User: What chemical problem does this site on an ASCH domain-containing protein from an unclassified Streptomyces pose?

Model: It mixes exposed hydrophobic side chains with arginine and lysine, largely on loops, so a binder must cover greasy patches while accommodating positive charge. Every structure and binding outcome here is computed, not measured.

User: The target is MTSTPERGDWLRALTVRQPWAACIAHGTKRTENRTRPWSWRGPLLIHAGRGTDHQALTDPRVTCTLPRKRPLEFGAVLAIARLTDCHQDQPGQQCSTWADPEAWHLTLTDVTPLEEPIPALGRLGLWRPGPDLTARVLAQLPHLKP

The starting two-helix minibinder, our first baseline, is MFDEELLNEFYEESNKLEKAFEELEDVEADDNGDDEEAEKLTKDLEERTEIVNKLWFKITDEGDEE

Structure prediction before any mutation:
């Protein structure tokens, strides 16, 4: 049996500060803002980092979209999505209410929250989950294929 | 409107939570790391997360009422 299940680039993870991570996993946020473009596309774990963007605590988009009485999770994978596009808006255009005007916009589709958050430490960029984290994700999402 | 005192309290507690994560990360990265220390730090993280979320619930309740 050849070792074919280990495809080094089929799955990535992105660390997002709270409460923005919750807005993706449990709210309506489908555009993530970054300072540089990314060419990689595919299944993307949404990982809540250890920190908070404090300006977001009172952002009306956040307070309107998040479920009441749902705890914020930190240092954990919350959901799986699919990264399908990366672009900047033309001047005067806004692709989403979540889009910052001068940022690179990562477009997320097919967001599926995990039933249970999976503890994990984050890394910069579109990082690659290790085998243990990948196995724990697949245990909750058996139809997600490598 | 949101209570600034409550927001500042959240800020302070969330910074303590972030530091607790850094401490746990340091222990877990150490090949000679102490499992009992890691367990103690994990419990501390859980307690700090509960504190942060109690504040979060208060913040979101005040936003709704105003």

Binder L7 touches target L57 and T58, Y11 touches target H54, E22 grazes target R50, and G63 has no steady partner. How do L7I, Y11I, E22I and G63L affect the bound state?

Model: It is predicted to be stabilised, making this variant the baseline. I7 and I11 keep those partners, I22 rests against target R50, L63 reaches target T63, and binder T60 gains a backbone hydrogen bond to target R68. Added hydrophobic burial may help, though no replacement is isolated.

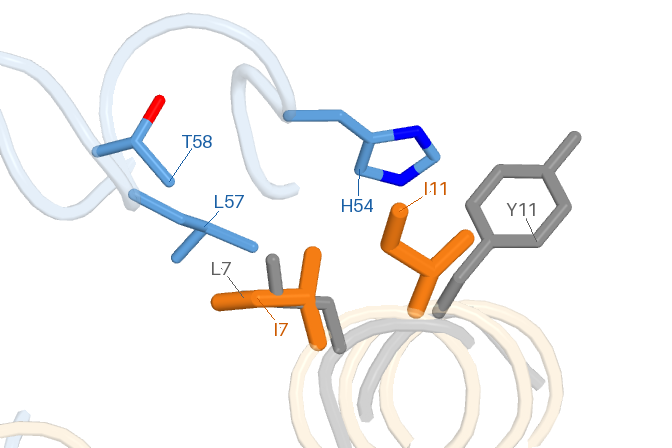
L7I and Y11I near target H54, L57 and T58, with old side chains gray, new ones orange and target residues blue. The close-ups each come from a single predicted structure, whose polar contacts are dashed; the text follows the consensus of the predictions, so the two can differ.

User: Binder S14 grazes target T52 and H54, N53 hydrogen-bonds to target L72's backbone, D61 pairs with target K69, and I59 lacks steady contact. Is the variant with S14D, N53D, I59L and D61V a gain, a loss or neutral?

Model: A large predicted loss, with no reliable placement of the binder. One possible cause is that aspartate lacks asparagine's hydrogen-bond donor.

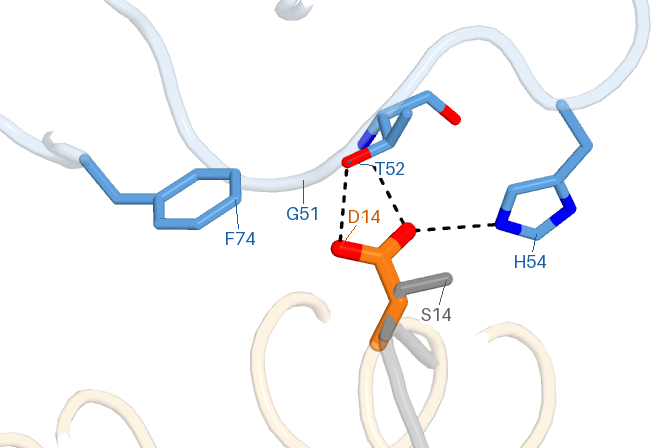
S14D near target G51, T52, H54 and F74.

User: Binder F10 touches target T52 and L57, T60 meets target R68, D61 pairs with target K69, and M1 has no steady partner. Would M1N, F10W, T60L and D61E strengthen the grip?

Model: No, the modelled grip weakens. W10 and L60 keep their partners, but the backbone bond to target R68 and the salt bridge to K69 disappear. Binder I7 also leaves target L57 and T58, perhaps displaced by the bulkier tryptophan.

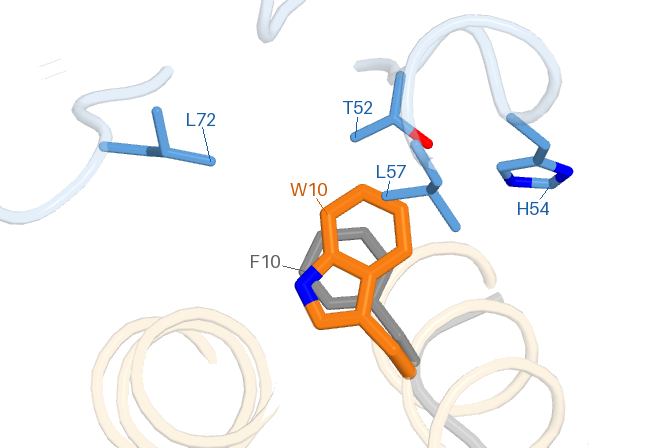
F10W near target T52, H54, L57 and L72.

User: Binder E25 forms a salt bridge with target R50, D64 forms one with target R68, N53 bonds to target L72, and I59 lacks steady contact. True or false: E25S, N53F, I59V and D64L would cost binding.

Model: True, predicted binding falls sharply, and no convincing complex emerges. Removing three polar anchors together is probably too much.

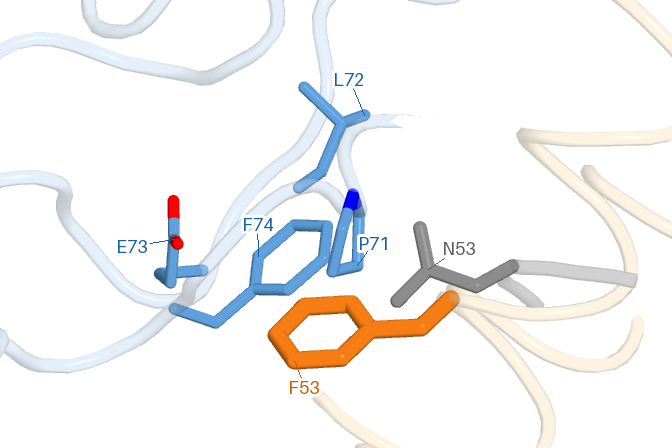
N53F near target P71, L72, E73 and F74.

User: Binder F2 lies against target T58 and T63, while S14 grazes target T52 and H54. With F2D and S14N, would the binder be worse at holding the target, or better?

Model: Worse, by prediction. N14 hydrogen-bonds to target T52, but D2 has no steady contact and binder T60 loses its backbone bond. Losing the ring may outweigh the new bonds.

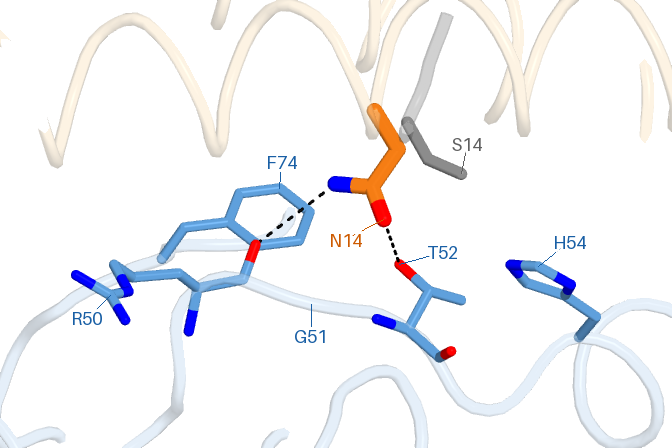
S14N near target R50, G51, T52, H54 and F74.

User: Binder F57 covers target K69, R70 and P71, and D61 pairs with that lysine. What do F57D and D61E do to the bound state?

Model: It is predicted to be essentially unaltered, so the baseline stays. D57 only brushes target K69, while E61 keeps the salt bridge. The ring seems dispensable, or negative charge beside this basic loop compensates.

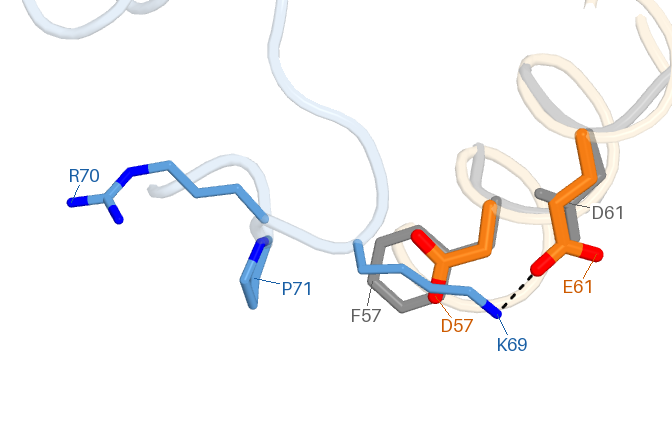
F57D and D61E near target K69, R70 and P71.

User: Binder I7 touches target L57 and T58, E18 touches target R50 and G51, and F21 spans target R50, F74 and G75. How would you label I7N, E18Q and F21M?

Model: A predicted loss. The replacements let go of target T58, G51 and G75, respectively. Thinner packing and one less acid near target R50 could both contribute.

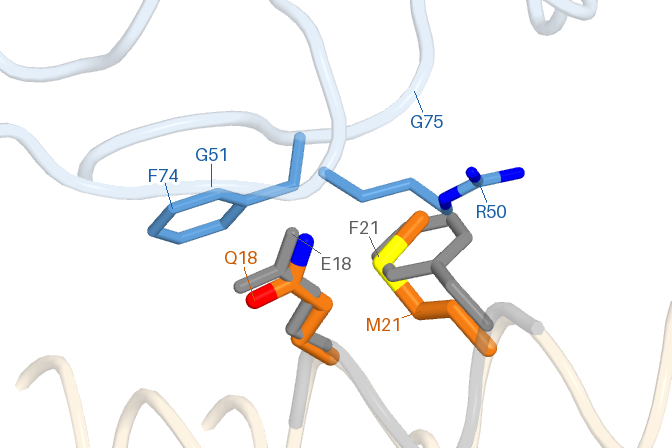
F21M and E18Q near target R50, G51, F74 and G75.

User: Binder F2 touches target T58 and T63, and N15 skims target H54. Would F2Y and N15K tighten the hold?

Model: Yes, predicted binding strengthens, and this becomes the baseline. Y2 keeps the packing and hydrogen-bonds to target T63 and the backbone of T58, while K15 still only skims target H54. Binder T60 loses its backbone bond, but F10 reaches target L72. The added hydroxyl is a plausible explanation, though untested alone.

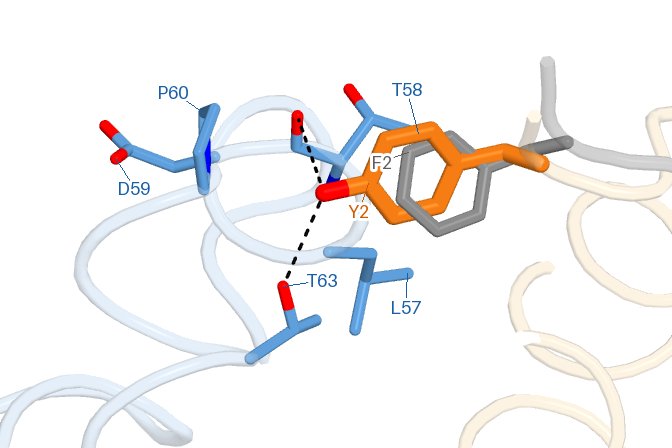
F2Y near target L57, T58, D59, P60 and T63.

User: Binder E25 pairs with target R50 and touches L121, while D61 now barely reaches target K69. True or false: E25I and D61E would sacrifice binding.

Model: True, the predicted loss is large. I25 retains only target L121, E61 has no steady partner, and binder Y2 loses its bond to target T63. Since D61E is tolerated alongside F57D, the missing salt bridge to target R50 is the likelier cause.

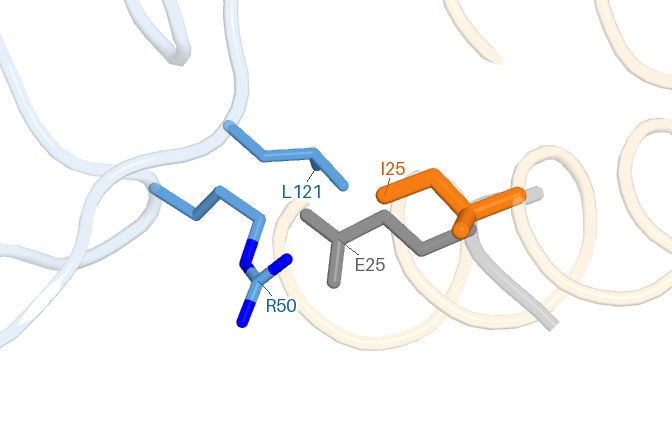
E25I near target R50 and L121.

User: Binder F21 spans target R50, F74 and G75, and E25 meets target R50 and L121. Would a variant with F21Q and E25D fare worse than the baseline, or better?

Model: Worse in the model. D25 preserves the salt bridge and both partners, but Q21 keeps only target R50. Uncovering target F74 probably hurts, though the shorter acid may too.

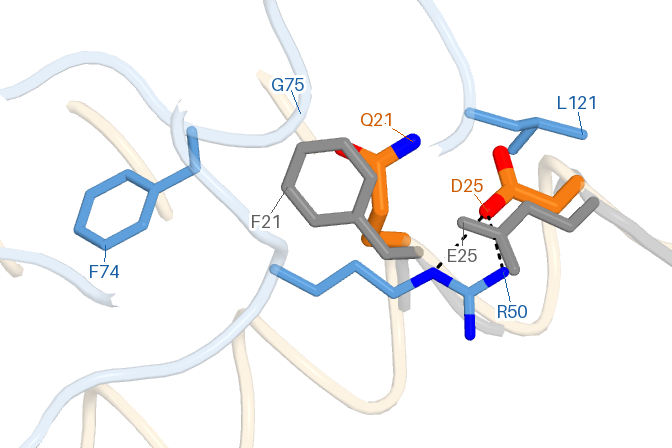
F21Q and E25D near target R50, F74, G75 and L121.

User: Binder W56 nestles against target L57, L66 and L72, I22 touches target R50, and F21 spans target R50, F74 and G75. How does the bound state respond to F21D, I22V and W56N?

Model: It is predicted to be severely destabilised, leaving no dependable pose. Small polar side chains presumably cannot cover the hydrophobic surfaces those rings occupied.

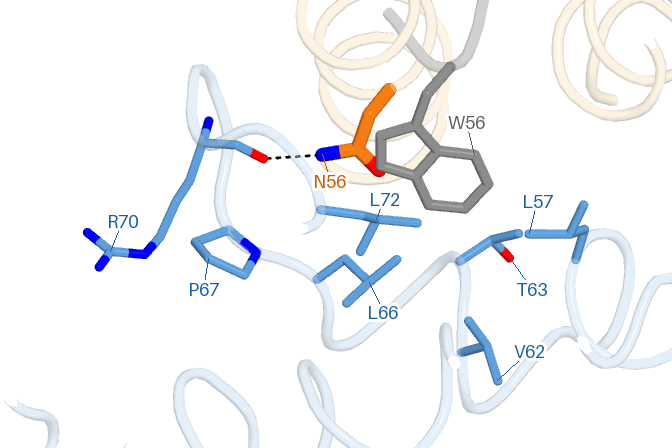
W56N near target L57, V62, T63, L66, P67, R70 and L72.

User: Binder E25 pairs with target R50, and N53 touches target P71 and bonds to L72's backbone. Gain, loss or neutral for E25A and N53L?

Model: A large computed loss, with the binder's position unresolved. Neither new side chain can hydrogen-bond, which suggests that at least one of these polar links is crucial.

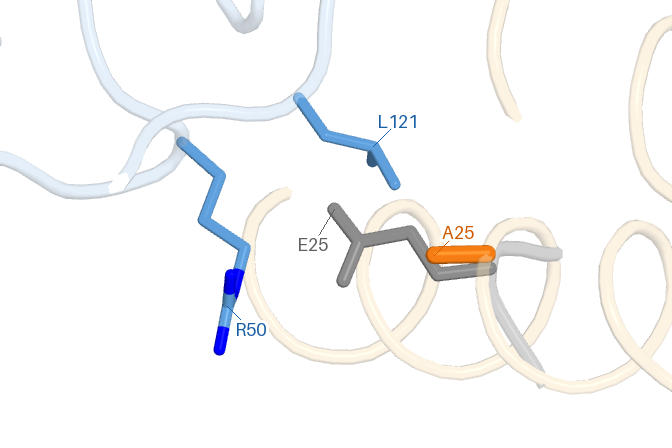
E25A near target R50 and L121, with the variant laid onto the baseline's pose.

User: Binder N8, E65 and E66 make no steady target contact. Would N8G, E65A and E66Q strengthen the grip?

Model: Yes, the predicted grip improves, giving a new baseline. None of the new residues touches the target steadily either, so the contacts do not explain it.

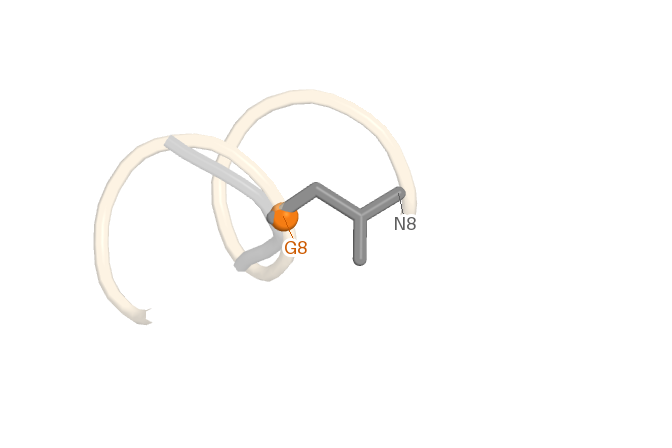
N8G, with no target residue close enough to draw.

User: Binder F10 touches target T52, L57 and L72, S14 grazes target T52 and H54, L17 meets target F74, and F57 covers target K69 through P71. True or false: F10D, S14G, L17I and F57L would cost binding.

Model: True, predicted binding drops steeply. The binder shifts, its positions 10, 14 and 17 disengage, and L57 of the binder keeps only target K69. Because losing F57's ring is tolerated in an earlier variant, the first-helix replacements seem more responsible.

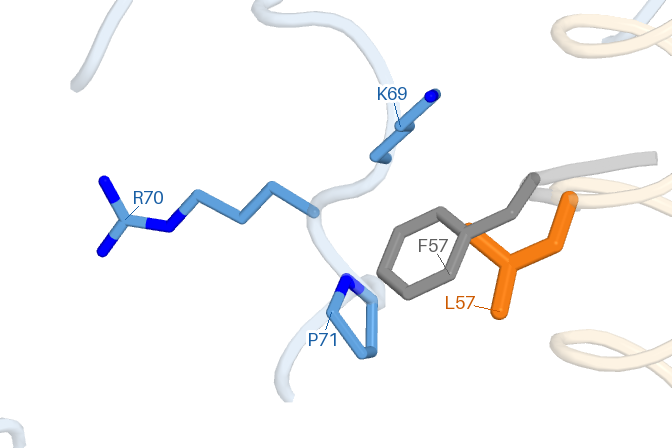
F57L near target K69, R70 and P71.

User: Binder W56 contacts target L57, L66 and L72, and T60 touches target R68. Hypothetically, would W56L and T60F leave us with a worse binder or a better one?

Model: A worse one, the prediction says. F60 reaches target T63, L66 and R68, but L56 holds only target L72. Binder I7's packing and Y2's bond to target T63 also vanish. A neighbouring ring apparently cannot stand in for the tryptophan.

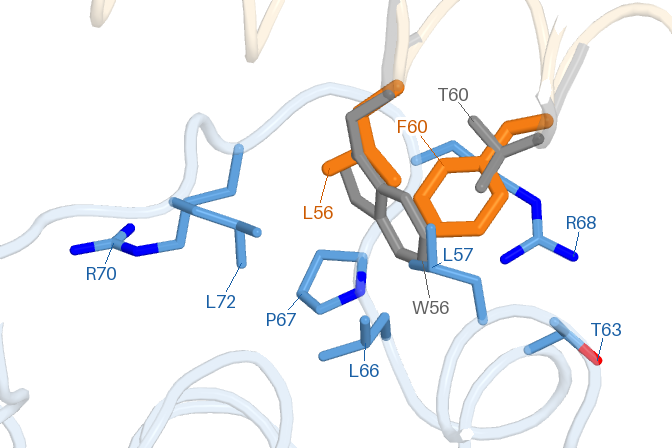
W56L and T60F near target L57, T63, L66, P67, R68, R70 and L72.

User: Binder F10 touches target T52, L57 and L72, F21 spans target R50, F74 and G75, E25 pairs with target R50, and N53 bonds to target L72. How do F10V, F21M, E25D and N53E affect the bound state?

Model: It is predicted to be greatly destabilised, with no trustworthy arrangement. Losing two rings and a hydrogen-bond donor could explain that, but their shares cannot be separated.

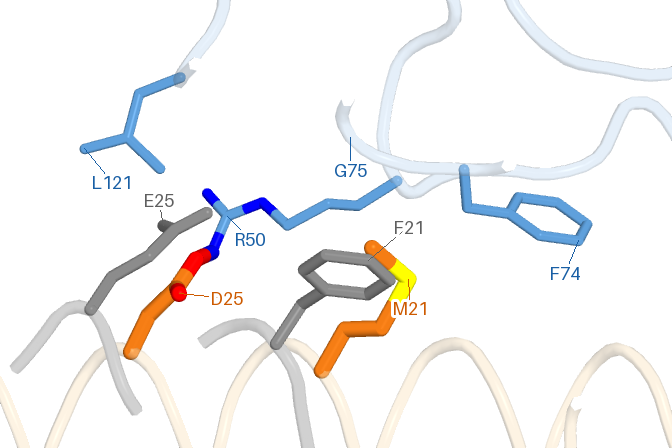
F21M and E25D near target R50, F74, G75 and L121.

User: Which design is best overall?

Model: The baseline carrying F2Y, L7I, N8G, Y11I, N15K, E22I, G63L, E65A and E66Q, predicted with a confident interface and far better binding than the start.

Its sequence is MYDEELIGEFIEESKKLEKAFIELEDVEADDNGDDEEAEKLTKDLEERTEIVNKLWFKITDELDAQ

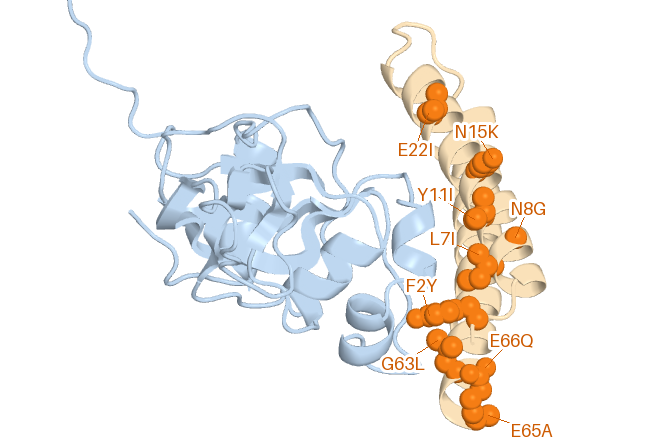
The final complex, with the target pale blue, the binder pale orange and changed side chains as orange spheres.

User: What does this target want from a binder?

Model: The predictions favor large aromatics on its hydrophobic patches: binder F10 at target L57 and L72, F21 at target F74, and W56 among the target leucines. They favor binder E25 pairing with target R50, and N53 bonding to target L72's backbone. At the edges, they prefer binder Y2 beside target T58 and T63, with aliphatic residues at binder positions 7, 11, 22 and 63, while 57 and 61 look more tolerant.

They argue against shrinking the central rings, making them polar, or trading the two polar anchors for hydrophobic side chains. Since replacements always come in groups, each positional preference remains an inference.